These notes follow one protein through a series of redesigns, and at each step it is worth guessing the outcome before reading on. The target is a YbaB/EbfC family DNA-binding protein from Clostridia, and the sequence shown may be only one domain of it. The binder is a minibinder of 81 residues. Every structure here is a computer prediction, and every change in binding is a model's judgement of such a structure, not a laboratory measurement.

Target: MFISMGKLGQQLEELQVDAIKIKVRVVKADSAVELVLNGLQQVQEISFGRGAAALWNKGELAAVIKEAFNEGVLESRRLLRDEVTRKTGITLPHVPGLF

Starting design: SPEEAAEARRELLERAARDIVRQAKEKVREAKAAGDKDKAETILKISIIILMMMMGEAPESPVLAELFDELVRLLEELEAQ

In the starting model, two binder helices did most of the work. Helix 1 ran beside the target's loop from Gly89 to Leu98. There, binder Ala16 and Ile20 packed on target Pro93, Gln23 packed on Ile90 and hydrogen-bonded to the backbone of Thr91, and Arg9 hydrogen-bonded to the backbone of Pro96. Helix 2 supplied a row of greasy side chains: Ile43 and Ile46 against target Thr88, Met52 against Leu8 and Leu12, and Ile50 and Met54 against Phe99. Each mutant below was built on the best design so far, and its mutations were kept only if the whole set was predicted to improve binding.

The first mutant combined K39L, M53V and G56K in helix 2 with F68Y in helix 3. It was expected to bind about as well as the best design so far, which therefore stayed in place. Met53 had packed on target Leu40 and Leu80, whereas the shorter valine only grazed Leu98. The other three positions had little or no contact before or after. The lost packing may have been worth little, since affinity was not predicted to fall.

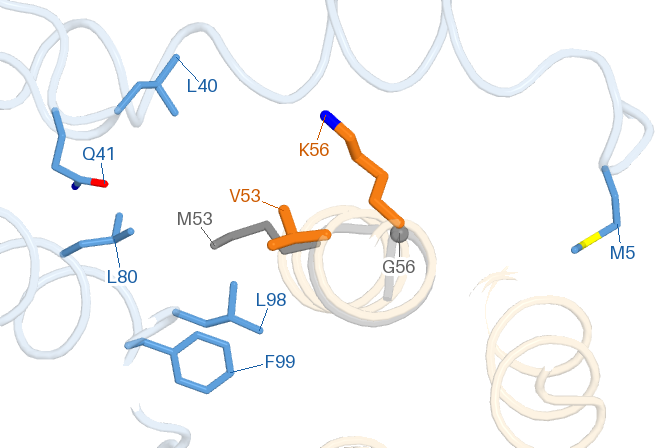
Close-up of M53V and G56K near target Met5, Leu40, Leu80 and Leu98, with the old side chains gray, the new ones orange and the target's residues blue. Throughout, dashed lines are the polar contacts of just the one model drawn; the text counts only contacts that most of the models share.

The second mutant carried I43W, I46M and M52A in helix 2, plus P59I in the loop after it. It was expected to reduce affinity greatly. Ile46 had been a hub, touching target Ala19, Ile20, Val84, Lys87 and Thr88, and Met52 had covered Leu8 and Leu12. The mutant gave no reliable placement, so its new contacts cannot be read. Bulky tryptophan and small alanine both changed the size of packed side chains, which may have hurt, but no single mutation can be blamed.

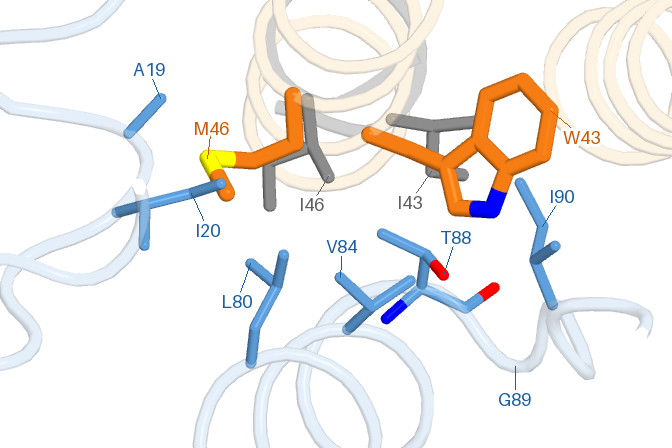
Close-up of I46M and I43W near target Ala19, Ile20, Val84, Thr88 and Ile90.

Next came I20R in helix 1 with I46K, M53R and E57F in helix 2. The modelled interaction got very much weaker, and again no dependable pose emerged. Ile20 had packed on target Leu92 and Pro93, Ile46 on the Thr88 region, and Met53 on Leu40 and Leu80. Three of the four mutations put a positive charge where a greasy side chain had been, a plausible reason for the loss.

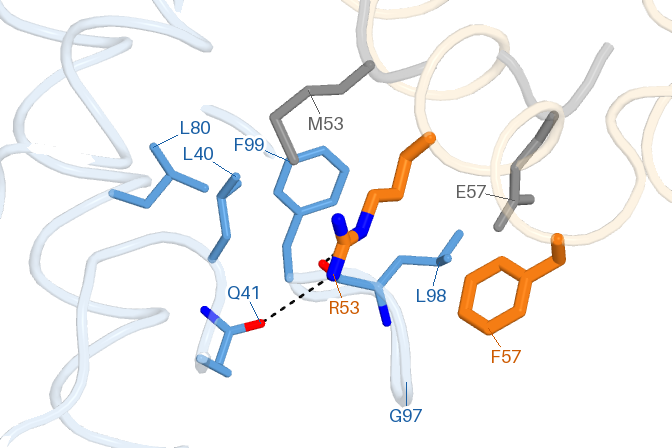
Close-up of M53R and E57F near target Leu40, Leu80, Leu98 and Phe99.

The fourth mutant joined L12W in helix 1 to I46L, I49E and M53V in helix 2. It was predicted to bind with essentially unchanged strength. Trp12 packed on target Val95 and Pro96, which Leu12 had hardly reached. Against that, Leu46 kept only Lys87 and Thr88, and Val53 exchanged Leu40 and Leu80 for Leu98. Glu49 lay against target Leu12 and Leu15, where Ile49 had met Ile20. Gains and losses may simply have balanced.

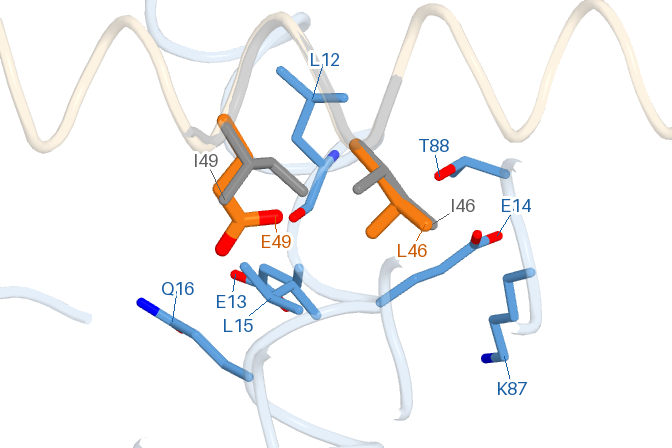
Close-up of I49E and I46L near target Leu12, Leu15, Lys87 and Thr88.

A smaller set followed: L12S in helix 1 and I43V in helix 2. No real change in affinity was expected. Leu12 had only brushed target Pro96, so the polar serine gave up little, and Val43 still packed on Thr88, as isoleucine had. Valine is similar in character and only slightly smaller, which fits the neutral result.

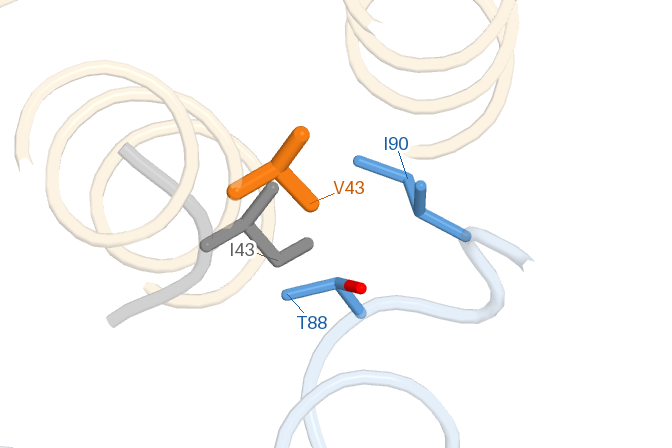
Close-up of I43V near target Thr88 and Ile90.

The sixth mutant held A24L in helix 1, I46L and M55F in helix 2, and L75M in helix 3. It was expected to be a weaker binder. Leu46 lost target Ala19, Ile20 and Val84, keeping Lys87 and Thr88, while the unchanged Met53 lost Leu40 and Leu80. A new contact from binder Glu76 to target Ile3 did not make up for this. I46L had also appeared in the neutral fourth mutant, so it cannot be held responsible alone.

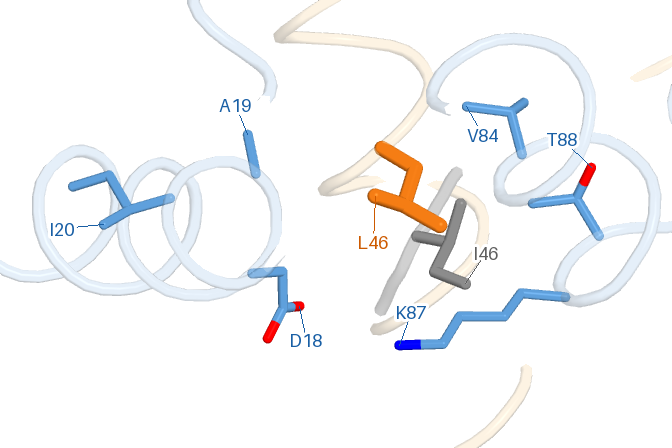
Close-up of I46L near target Ala19, Ile20, Val84, Lys87 and Thr88.

Then two neighbors in helix 1 changed together, Q23Y and A24M. The pair was expected to hurt binding badly. Gln23 had packed on target Ile90 while its side chain hydrogen-bonded to the backbone of Thr91, and Ala24 sat lightly beside Ile90. No trustworthy pose was found for the mutant. Both new side chains are larger, so crowding against the loop is a reasonable inference.

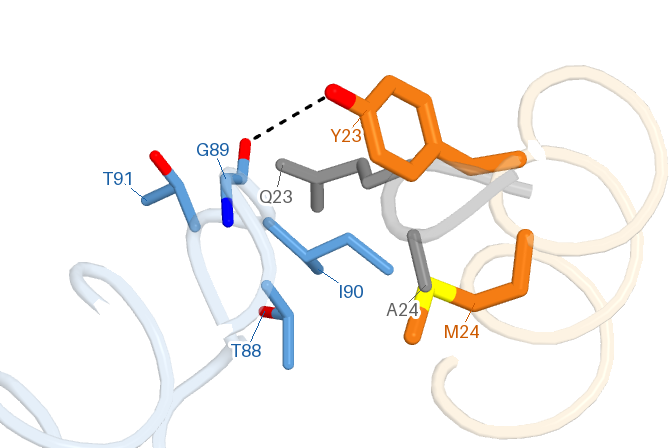
Close-up of Q23Y and A24M near target Gly89, Ile90 and Thr91.

The eighth mutant paired A24Y in helix 1 with I50V in helix 2, and it was predicted to weaken binding. Tyr24 did gain packing on target Thr88 and Ile90. However, Val50 lost Leu80 while keeping Leu92 and Phe99, and the unchanged Gln23 lost its hydrogen bond to Thr91. The added aromatic contact may have come at the expense of that bond.

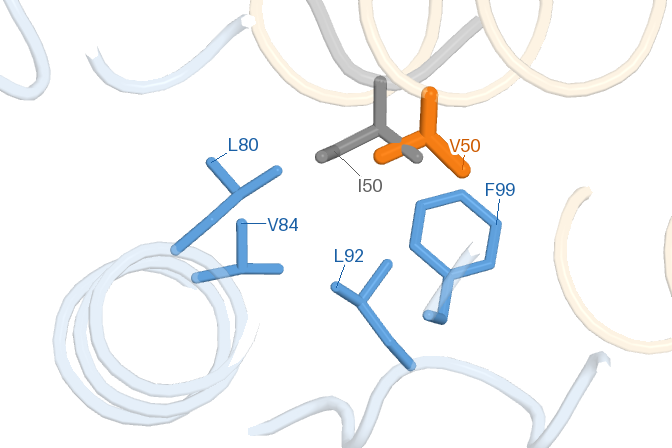
Close-up of I50V near target Leu80, Val84, Leu92 and Phe99.

Q23N in helix 1 and I49L in helix 2 came next. Predicted affinity held level. Asn23 still packed on target Ile90 but no longer hydrogen-bonded to Thr91, and Leu49 gave up the contact with Ile20. Asparagine is a shorter relative of glutamine, which may explain why the packing survived. The contacts do not show why losing the bond cost nothing.

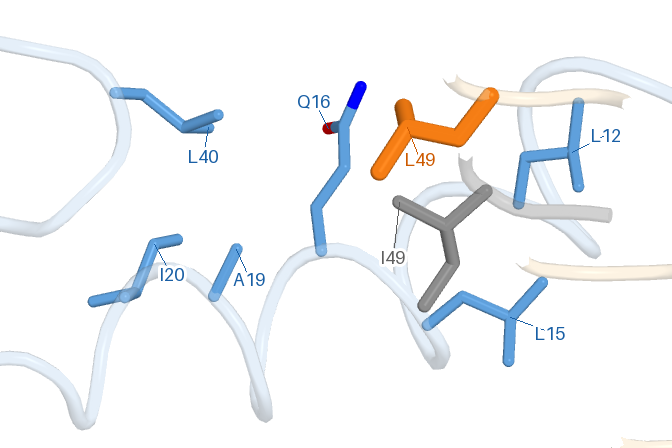
Close-up of I49L near target Leu12, Leu15, Ile20 and Leu40.

The tenth mutant changed D19F and K27Y in helix 1 and I43Q and I48V in helix 2. Affinity was expected to drop sharply. Beforehand, Lys27 had packed on target Gly89, Ile43 on Thr88 and Ile48 on Leu15, with Asp19 just touching Thr91 and Pro93. With no believable pose afterwards, the cause stays open, though two bulky aromatics beside the loop may have been hard to fit.

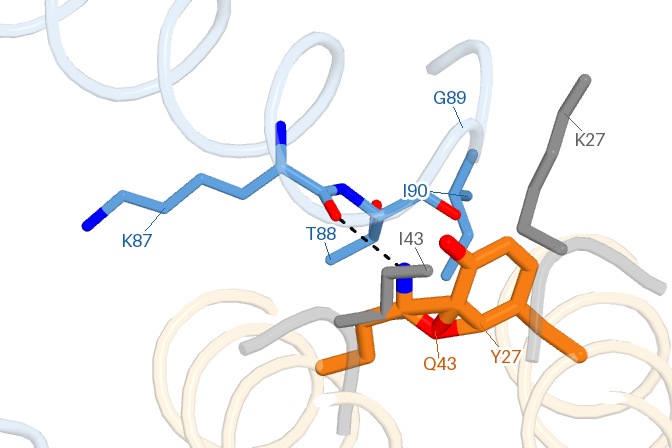
Close-up of I43Q and K27Y near target Lys87, Thr88, Gly89 and Ile90.

Two helix 1 mutations, I20V and A24E, made up the next mutant. It was expected to be a far weaker binder, with no settled pose. Ile20 had packed on target Leu92 and Pro93, and Ala24 had sat near Ile90. Valine is a mild change, while glutamate brings a charge close to a greasy residue. The charge is the likelier problem, but the two were never separated.

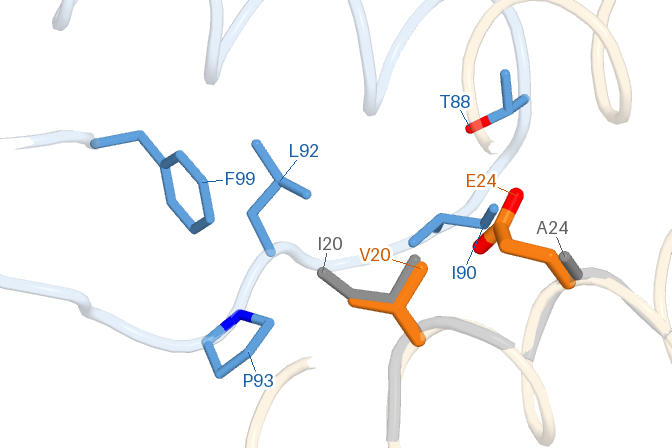
Close-up of I20V and A24E near target Ile90, Leu92 and Pro93.

The twelfth mutant took R9M, I20K and Q23Y in helix 1 together with K39R in helix 2. The modelled interaction became much weaker, and the pose could not be trusted. At stake were Arg9's hydrogen bond to the backbone of target Pro96, Ile20's packing on Leu92 and Pro93, and Gln23's contacts with Ile90 and Thr91. Lysine's charge in Ile20's greasy setting is one probable cause among several.

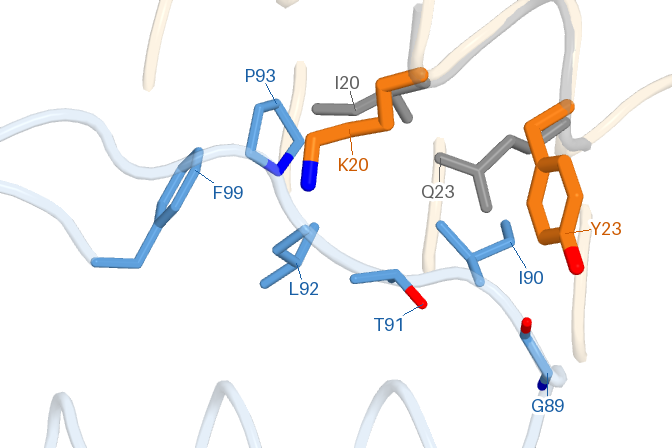
Close-up of Q23Y and I20K near target Ile90, Thr91, Leu92 and Pro93.

L13F in helix 1 was then tried with L75V in helix 3. The prediction was a binder of about equal strength. Phe13 packed on target Val95 and Leu98, which leucine had only skimmed, as its larger ring might allow. Yet the whole pose moved: Arg9 lost its hydrogen bond to Pro96, and Ile46 lost Ala19 and Ile20. The new packing was probably offset elsewhere.

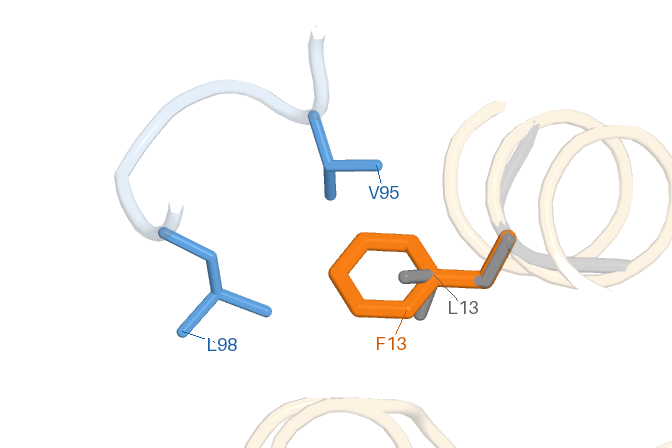
Close-up of L13F near target Val95 and Leu98.

The fourteenth mutant brought R9M, D19S and K27R in helix 1 and P62E in helix 3. It was predicted to strengthen binding plainly, so all four mutations were carried forward in a new best design so far. Met9 lost the hydrogen bond to target Pro96, Ser19 still grazed Pro93, and Arg27 kept the packing on Gly89 and the positive charge. Glu62 touched nothing. The pose shifted, with binder Leu12 now packing on Val95, and Lys45 and Ile46 on Gln11. That resettling may underlie the gain, which belongs to the set as a whole.

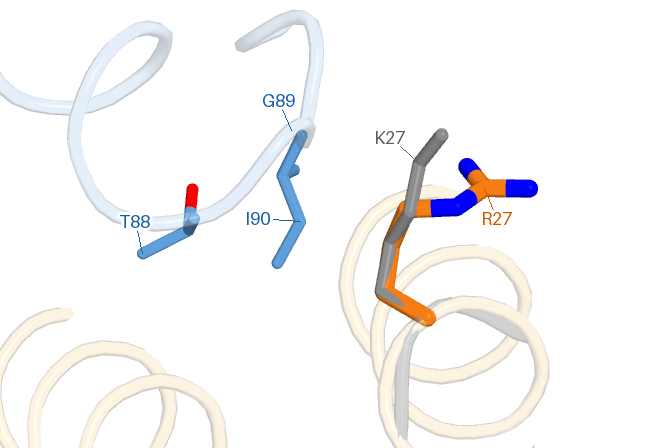
Close-up of K27R near target Thr88, Gly89 and Ile90.

On this new background, helix 2 received M53Q and E57D. The mutant was expected to reduce affinity. Gln53 packed on target Leu98, which Met53 had merely touched, while the shorter Asp57 lost most of Glu57's hold on the same leucine. Ile46 also let go of Gln11. Trading a greasy side chain for a polar one beside a leucine may have been a poor exchange.

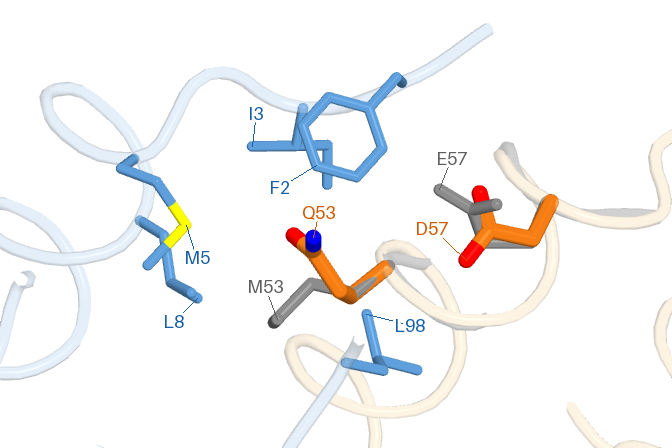
Close-up of M53Q and E57D near target Met5, Leu8 and Leu98.

I46F in helix 2 and E76D in helix 3 followed, and the pair was expected to hurt. Phe46 stayed on target Leu15, Lys87 and Thr88 but lost Gln11. Asp76 moved from a light touch on Phe2 to one on Lys7. The phenylalanine ring may be too bulky for this site, although the contacts changed only modestly.

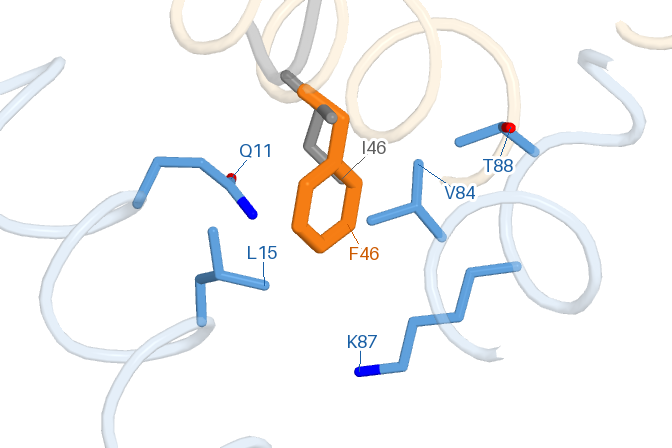
Close-up of I46F near target Gln11, Leu15, Lys87 and Thr88.

The seventeenth mutant had A8E in helix 1 and K45F in helix 2. It was expected to enhance affinity plainly, and both mutations were kept, giving another best design so far. Phe45 packed on target Lys7, Leu8 and Gln11, the same three residues lysine had covered. Glu8 made no contact. Nearby, the unchanged binder Glu41 formed a salt bridge with Lys7. Removing lysine's positive charge from beside Lys7 may have helped, though the two mutations were not tested apart.

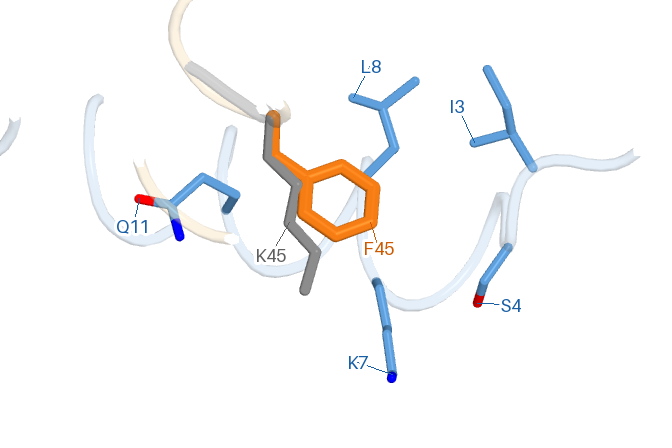
Close-up of K45F near target Ile3, Lys7, Leu8 and Gln11.

The eighteenth mutant put S47D in helix 2 and L75N in helix 3. Binding was predicted to weaken drastically, without a credible pose. Ser47 had just touched target Ile90, and Leu75 had packed on Ile3. Both mutations placed more polar groups near greasy target residues, a likely but unproven reason.

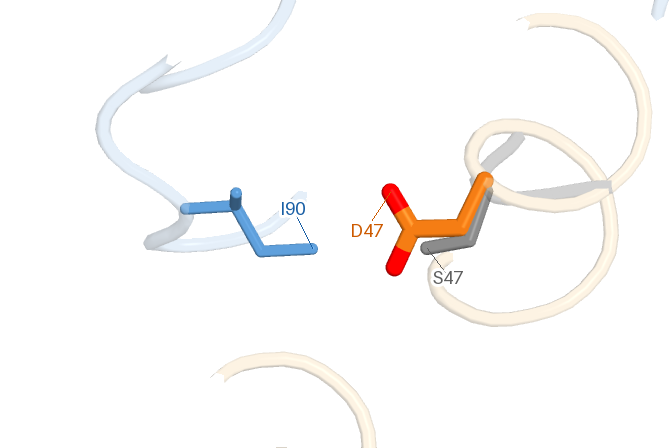
Close-up of S47D near target Ile90.

The best design overall was therefore the seventeenth mutant, which kept R9M, D19S, K27R and P62E and added A8E and K45F. It is expected to bind far more strongly than the starting design.

Final design: SPEEAAEEMRELLERAARSIVRQAKERVREAKAAGDKDKAETILFISIIILMMMMGEAPESEVLAELFDELVRLLEELEAQ

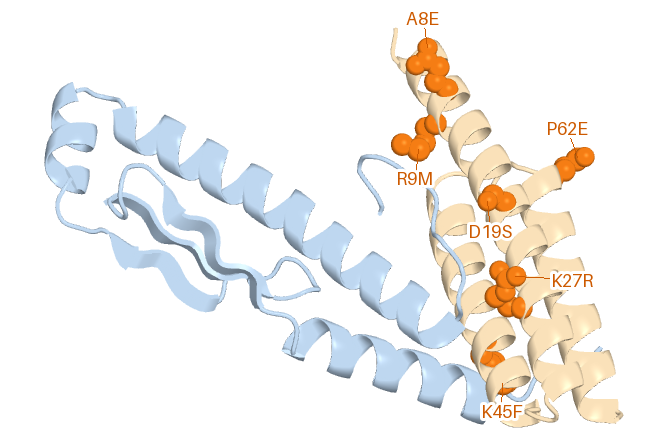
The whole final complex, with the target pale blue, the binder pale orange, and the side chains that differ from the start shown as orange spheres.

What does this target seem to want? Along its loop from Gly89 to Leu98, the predictions favor a slim, mostly greasy helix 1. Ile20 belongs on Leu92 and Pro93: arginine, lysine and even valine there all appeared in failing sets, though never alone. Position 23 suits a compact polar side chain, since asparagine was tolerated while both sets with tyrosine failed. Alanine remains the safest choice at 24, and a basic residue at 27 fits beside Gly89. Position 12 is forgiving, as both tryptophan and serine were neutral in their sets.

Helix 2 should offer greasy side chains to the target's own helices. Isoleucine is favored at 46, where no replacement brought a gain, and isoleucine or valine at 43. Phenylalanine at 45 looks promising over Lys7, Leu8 and Gln11, with Glu41 free to pair with Lys7. In the final model, Ile50 and Met54 cover Phe99, and from helix 3, Val72 and Leu75 reach Ile3 while Glu76 holds Met1 and Phe2. Best avoided are charges in place of the greasy contacts at 20 and 46, and oversized side chains crowded against the loop. Because nearly every mutation was tested in company, these are leanings to test one at a time, not settled rules.